# Fitting a helical minibinder to CsoR

A helical surface that mixes glycine and alanine with bulky hydrophobic and charged residues poses a chemical problem: a binder must fit its uneven contours while compensating for the water it displaces from polar groups. The copper-sensing transcriptional repressor CsoR presents such a site, here to a two-helix minibinder of 78 residues. All structures and outcomes below come from computational prediction, not from experiment.

Target sequence: MTGRATAPQAETTPHPGESCHSHGPDHLCMPEEARRKAARRLAIARGHLESVRKSLEDPDVYCVDVLKQLKAVQGALQGAAGVVLRGHLESHVATAHERGDEQRIVDELMEVFKYT

Starting binder: DSKIKKLLKEIIEIFEELYEELDEYFDELIKLLEKYEENDENDEEEIYEIAEQAEKVQEVWKQIKKRILKKLKKFKAQ

The predicted pose of the binder on its target:
């Protein structure tokens, strides 16, 4: 079985990984400010998750306190998810009518909430 | 076509209505987490306050999900 060719049919040139301004048909980049804000929020969640992990090294740790701290990590992750969703709405949904892909955007929104 | 555009506009409005509240509650949660991690004390009152603030964030996010999913499911069922 030989590999099949993946041939772009349009004159657009894809810019993998760094094409935040690309007209690529499969995805758009987040606004840079949203990406940085989400990353900062994730770093905070990671730091608190590590704190909770360290607390479990104490054999006398109180389980309810651990559960409360895990809830705090979940809240922090949801705050980061909010920033990501806002970026998605700003760059994808607001321009969907120009690209004619509104139905795909609806399907994507249905899937987004599976992971959050 | 015009039904989908109306749906997307409604979804954006729901999100924007609740996002500012989510963002504010998140910022308050982060201030509490940073203070907790700077302190070496195991104060049950601080842990309780953090959990209560996280609940506020979670409840706003749940409302965002509930309202948007309701619109999406109703649209797909038509």
């Amino acid at each position: 079985m030989t590999g099949r060719a993946t041939a772009p049919q349009a004159e657009t040139t894809p810019h993998p990984g760094e094409s935040c301004h690309s007209h690529g048909p499969d995805h758009l980049c987040m606004p840079e400010e949203a990406r940085r804000k989400a990353a900062r929020r994730l770093a905070i969640a990671r730091g608190h998750l590590e704190s909770v992990r360290k607390s479990l090294e104490d054999p006398d740790v109180y389980c309810v306190d651990v559960l409360k701290q895990l809830k705090a990590v979940q809240g922090a992750l949801q705050g980061a998810a909010g920033v990501v969703l806002r970026g998605h709405l700003e760059s994808h949904v607001a321009t969907a009518h120009e690209r004619g892909d509104e139905q795909r955007i609806v399907d994507e929104l249905m899937e987004v909430f599976k992971y959050t | 076509d015009s039904k989908i555009k109306k749906l997307l506009k409604e979804i954006i409005e729901i999100f924007e209505e609740l996002y500012e509240e989510l963002d504010e509650y998140f910022d308050e949660l982060i201030k509490l987490l940073e203070k907790y991690e700077e302190n070496d004390e195991n104060d049950e009152e601080e842990i309780y306050e953090i959990a209560e603030q996280a609940e506020k964030v979670q409840e706003v996010w749940k409302q965002i999900k509930k309202r948007i999913l309701k619109k999406l499911k109703k649209f797909k069922a038509q």

Each candidate carries binder mutations and is compared with the parent sequence, the best design up to that point.

## I4F and W61T

Binder Ile4, in helix 1, touches target Glu102. Binder Trp61, in helix 2, covers target Gln78, Ala81, Gly82 and Leu85 and hydrogen-bonds to the Thr116 backbone. Mutating both gives a large predicted loss. Phe4 adds target Ile105 and Val106, but Thr61 only grazes Gln78. Losing the broad ring is the likelier cause, although neither mutation is isolated.

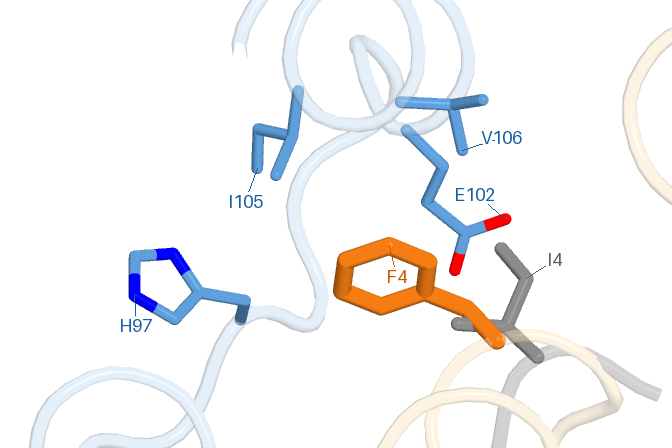
I4F, with the old binder overlaid on the new pose, shows the old side chain in gray, the new in orange, and target His97, Glu102, Ile105 and Val106 in blue. Dashes in these pictures mark polar contacts in a single prediction; only those that persist from model to model count as bonds in the text.

## L8K

Binder Leu8 rests against target Val93 and Glu102. With lysine, predicted affinity is much lower. Lys8 keeps Val93 and hydrogen-bonds to its backbone but loses Glu102, suggesting that a charge is poorly accommodated in place of hydrophobic packing.

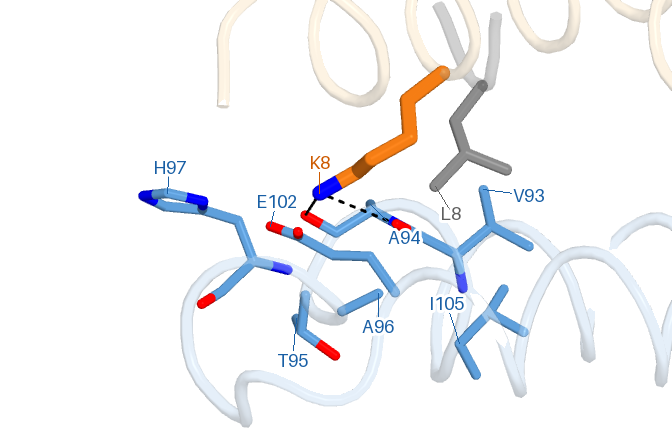
L8K beside target Val93, His97 and Glu102.

## L8I and L72A

Binder Leu8 meets target Val93 and Glu102, while binder Leu72, in helix 2, meets target Leu109 and Met110. The pair of mutations is predicted to be tolerated, but is not kept. Ile8 preserves both partners and Ala72 retains Met110, so enough nonpolar contact apparently survives.

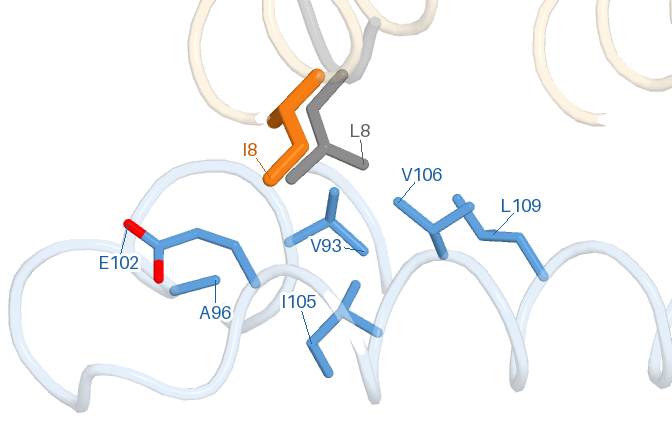
L8I near target Val93, Glu102 and Ile105.

## Y19N

The ring of binder Tyr19 lies over target Gly82 and Arg86. Asparagine is predicted to be damaging. It scarcely reaches Arg86, and binder Trp61 loses target Ala81. The short amide probably cannot cover the flat surface that a glycine leaves exposed.

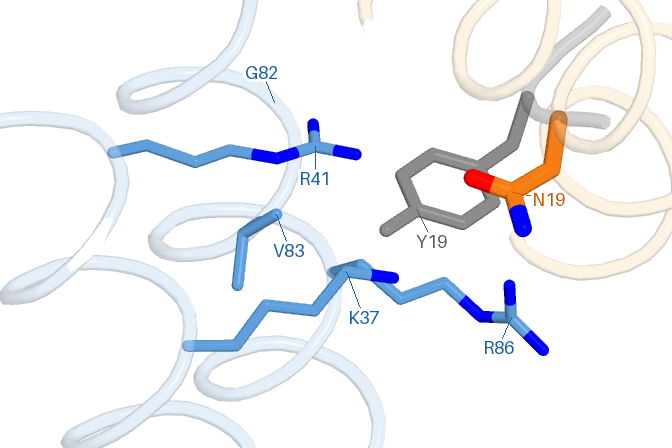
Y19N facing target Gly82, Val83 and Arg86.

## D1E and Y19S

Binder Asp1, at the terminus, has no steady target partner, whereas Tyr19 covers target Gly82 and Arg86. This candidate is predicted to bind worse. Glu1 remains unengaged and Ser19 only brushes Arg86. The resemblance to Y19N points to the missing ring.

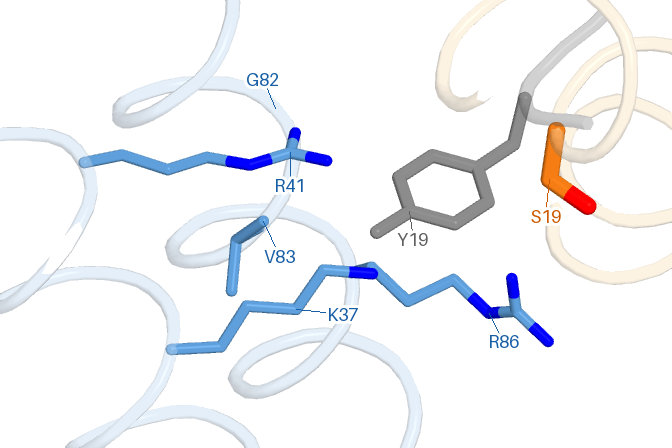
Y19S facing target Gly82, Val83 and Arg86.

## L33E

Late in helix 1, binder Leu33 leans on target His48. Glutamate brings a predicted loss. It still touches His48, but nearby packing shifts and binder Glu44 approaches the like-charged target Asp65. That repulsion and the cost of partly burying a carboxylate may both contribute.

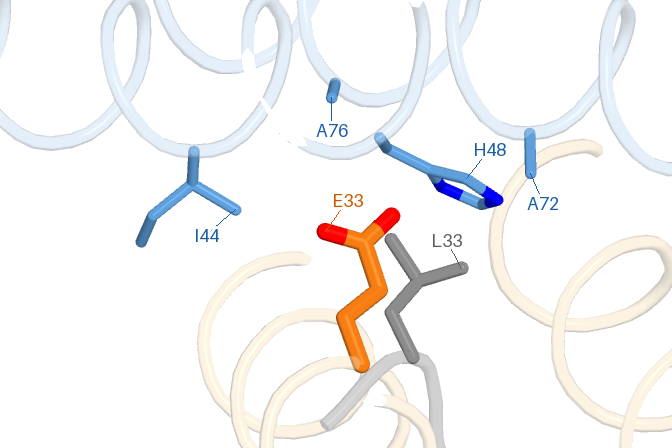
L33E among target Ile44, His48, Ala72 and Ala76.

## Q58K

Binder Gln58, in helix 2, hydrogen-bonds to target Lys71 and touches Gln78. Lysine is predicted to destabilize the complex. It finds no lasting contact, plausibly because it cannot accept a hydrogen bond and is repelled by Lys71.

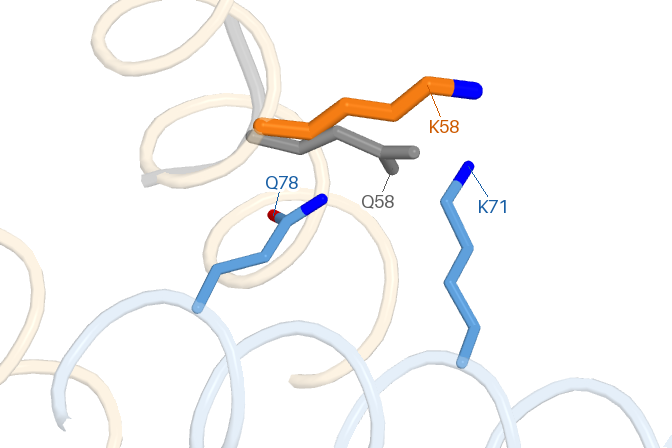
Q58K opposite target Lys71 and Gln78.

## Y19F and F75Y

Binder Tyr19 covers target Gly82 and Arg86, and binder Phe75, late in helix 2, touches target Val106. Exchanging the ring types gives a predicted gain and a new parent sequence. Phe19 adds target Val83, while Tyr75 keeps Val106 and hydrogen-bonds to target Gln103. Either the wider nonpolar contact or the new bond could be responsible.

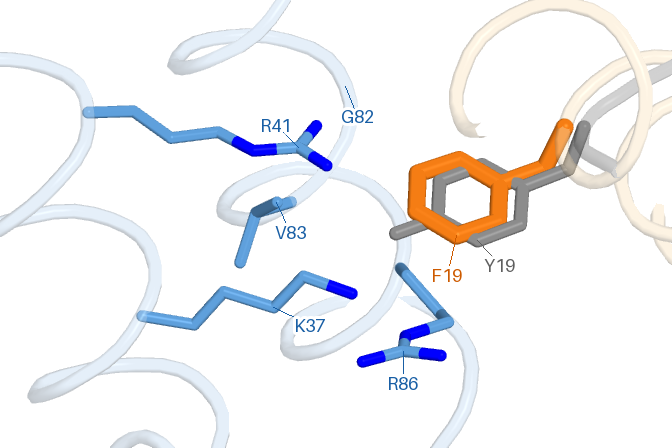
Y19F facing target Gly82, Val83 and Arg86.

## F26Y

Binder Phe26, in helix 1, sits against target Arg41, Ala76 and Gly79. Adding a hydroxyl is predicted to be advantageous, and Tyr26 is carried forward. The ring keeps the same partners, while binder Asp27 loses its salt bridge to Arg41. The contacts do not explain this gain.

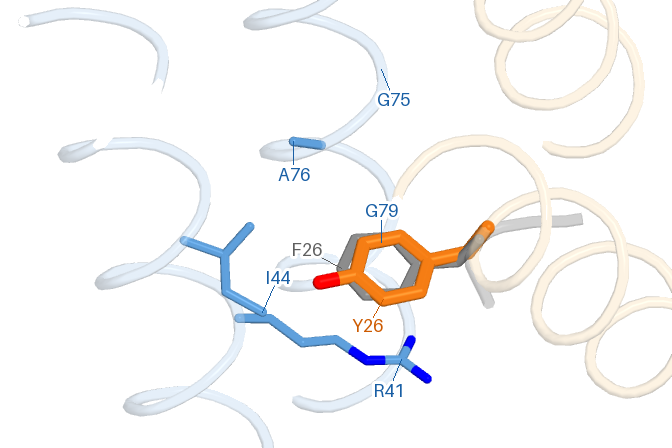
F26Y beside target Arg41, Ala76 and Gly79.

## L33Q and A54G

Binder Leu33 touches target His48, and binder Ala54 touches target Lys71. Together the mutations are predicted to be severely damaging. Gln33 hydrogen-bonds to His48, but Gly54 makes only faint contact and binder Gln58 loses its bond to Lys71. Glycine may both remove packing and loosen helix 2.

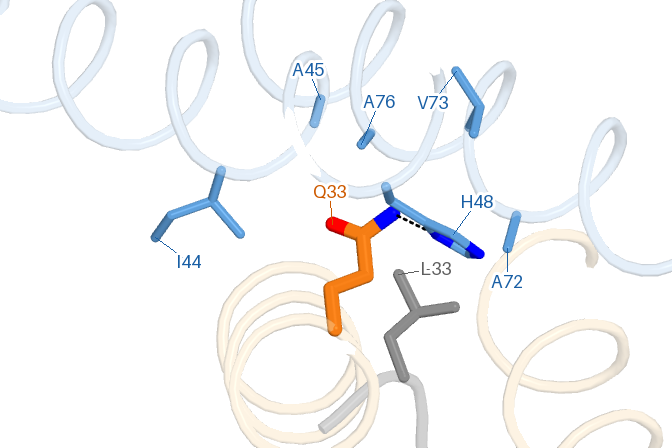
L33Q among target Ile44, His48 and Ala72.

## K5R and L33Q

Binder Lys5 grazes target His97, and binder Leu33 rests on target His48. Predicted affinity is about unchanged, so the parent sequence stays. Arg5 settles against His97 and Gln33 retains His48. This implicates A54G in the preceding loss, unless Arg5 is masking a cost of glutamine.

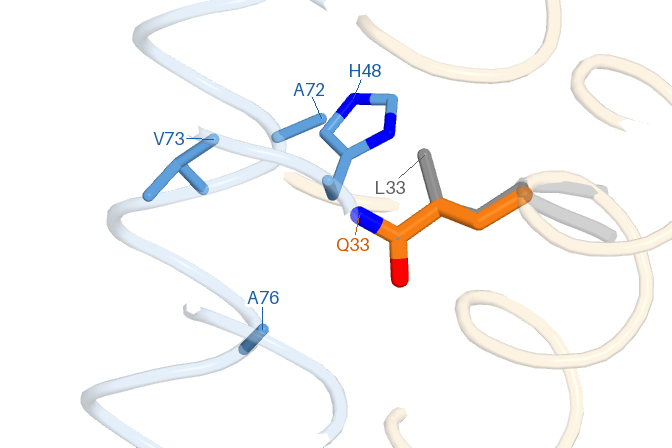
L33Q near target His48, Ala72, Val73 and Ala76.

## D1R and F15W

Binder Asp1 now lies near the like-charged target Glu102, and binder Phe15 contacts target Leu85, Arg86 and Leu89. The candidate is predicted to bind worse. Arg1 removes the repulsion but hardly engages Glu102, while Trp15 trades Arg86 for target Gly82. The larger ring may fit less well, though its effect is not separated.

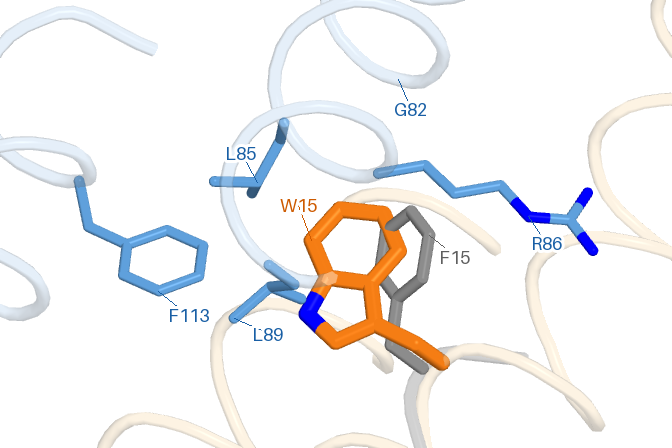
F15W beside target Gly82, Leu85, Arg86 and Leu89.

## W61Q

Binder Trp61 spans target Gln78, Ala81, Gly82, Leu85 and Thr116. Glutamine lowers predicted affinity. It merely skims Gln78, Gly82 and Leu85, supporting the inference from W61T that this shallow patch needs a broad side chain.

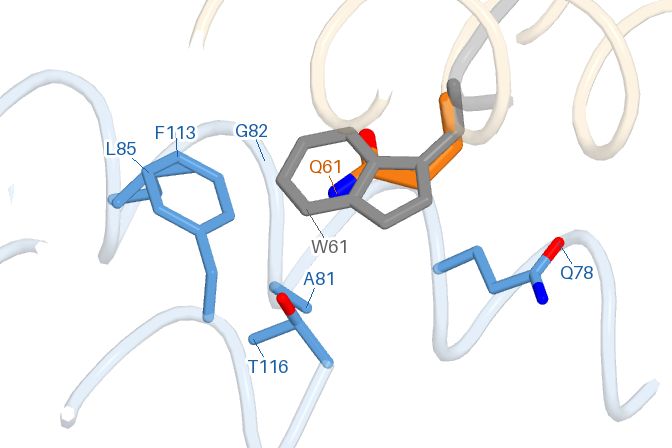
W61Q opposite target Gln78, Gly82, Leu85 and Thr116.

## I30E and W61Y

Binder Ile30 touches target Ile44, and binder Trp61 covers the patch around target Ala81 and Gly82. Predicted affinity is higher, and both mutations join the parent sequence. Glu30 retains Ile44, and the salt bridge from binder Asp27 to target Arg41 returns. Tyr61 gives up target Leu85 but covers the remaining patch and hydrogen-bonds to Thr116. A smaller ring apparently suffices, though either mutation could supply the gain.

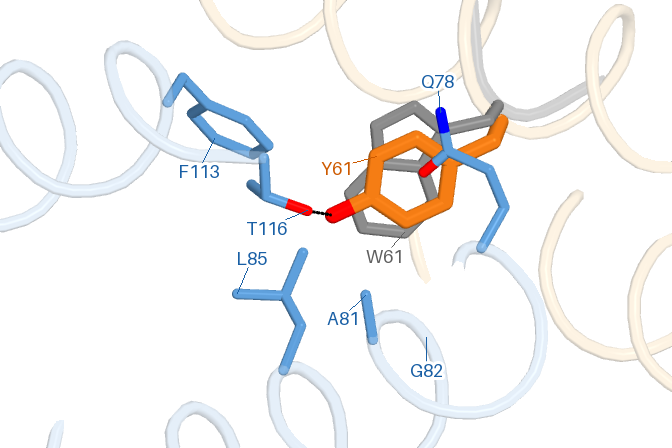
W61Y opposite target Gln78, Ala81, Gly82 and Thr116.

## E55Q

Binder Glu55, in helix 2, forms a salt bridge with target Lys71. Removing its charge is predicted to be tolerated, leaving the parent sequence in place. Gln55 hydrogen-bonds to the same lysine, so a neutral acceptor seems adequate.

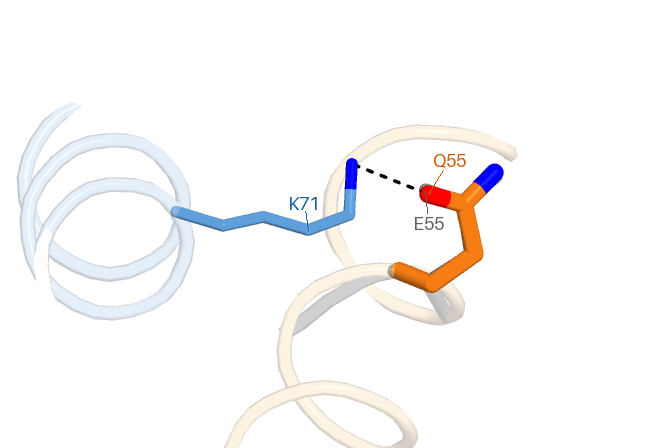
E55Q beside target Lys71.

## L33Q and K66D

Binder Leu33 now contacts target Ile44 as well as His48, while binder Lys66 has no steady partner. The result is a predicted loss. Gln33 keeps both neighbors and hydrogen-bonds to His48, and Asp66 stays unengaged. An amide may suit Ile44 poorly, but the charge reversal could also matter.

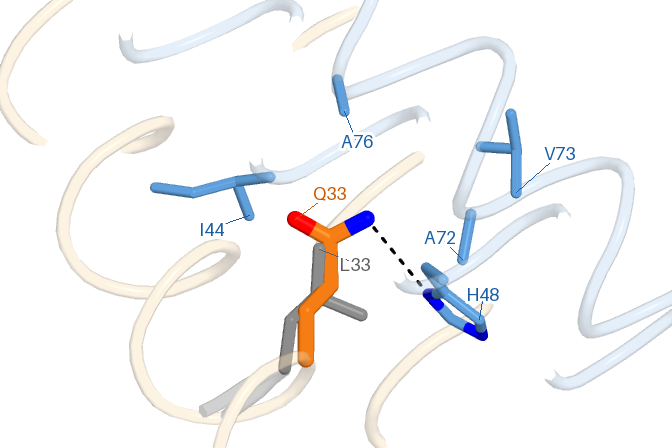
L33Q among target Ile44, His48, Ala72 and Val73.

## K5R and L33Q with Glu30 and Tyr61

In this parent sequence, Lys5 brushes target His97 and Glu102, and Leu33 meets target Ile44 and His48. The previously neutral pair is now predicted to destabilize the complex. Arg5 lies against His97, Gln33 touches Ile44 and bonds to His48, and binder Tyr36 loses its hydrogen bond to target Gln69. With binder position 30 already polar, a further polar residue beside Ile44 may cost more.

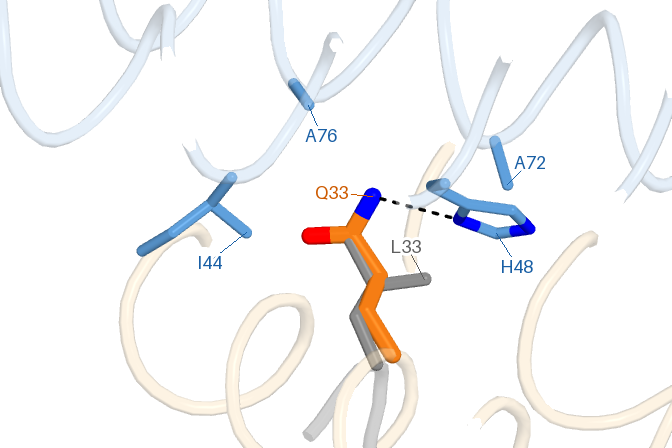
L33Q near target Ile44, His48, Ala72 and Ala76.

## Y36F and E55Q

Binder Tyr36 touches target His48 and hydrogen-bonds to Gln69, while binder Glu55 pairs with target Lys71. Predicted binding is about the same, and neither mutation is adopted. Phe36 contacts both His48 and Gln69, and Gln55 again bonds to Lys71. Since E55Q alone is neutral, the hydroxyl appears dispensable.

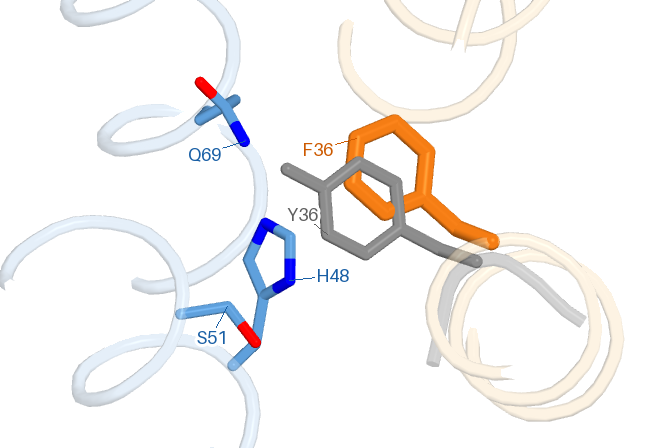
Y36F beside target His48, Ser51 and Gln69.

## The resulting design

The best design combines Y19F, F26Y, I30E, W61Y and F75Y and is predicted to bind far better than the starting binder.

Final sequence: DSKIKKLLKEIIEIFEELFEELDEYYDELEKLLEKYEENDENDEEEIYEIAEQAEKVQEVYKQIKKRILKKLKKYKAQ

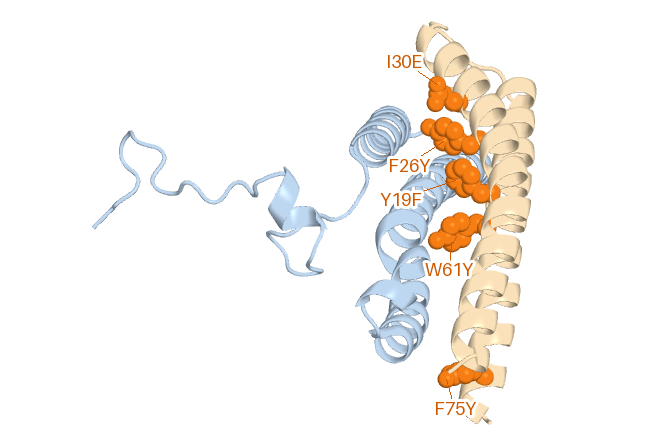
The final complex, with the target pale blue, the binder pale orange and the side chains that differ from the start as orange spheres.

## What CsoR wants from a binder

The predictions favor aromatic rings over the target's small helical residues: binder Phe19 and Tyr61 around target Gly82, and binder Tyr26 over target Ala76 and Gly79. Binder Phe15 and Tyr75 extend this surface, although the benefits of Phe19, Tyr61 and Tyr75 appear only in paired mutations.

They also favor an aliphatic residue at binder position 8, leucine at 33, especially alongside Glu30, and hydrogen-bond acceptors at 55 and 58 facing target Lys71.

The changes to avoid are smaller polar residues at 19 or 61, lysine at 8 or 58, glutamate at 33 and, less certainly, glycine at 54 or tryptophan at 15. A new hydrogen bond does not guarantee higher predicted affinity, and mutations tolerated in one parent sequence need checking again when their neighbors change.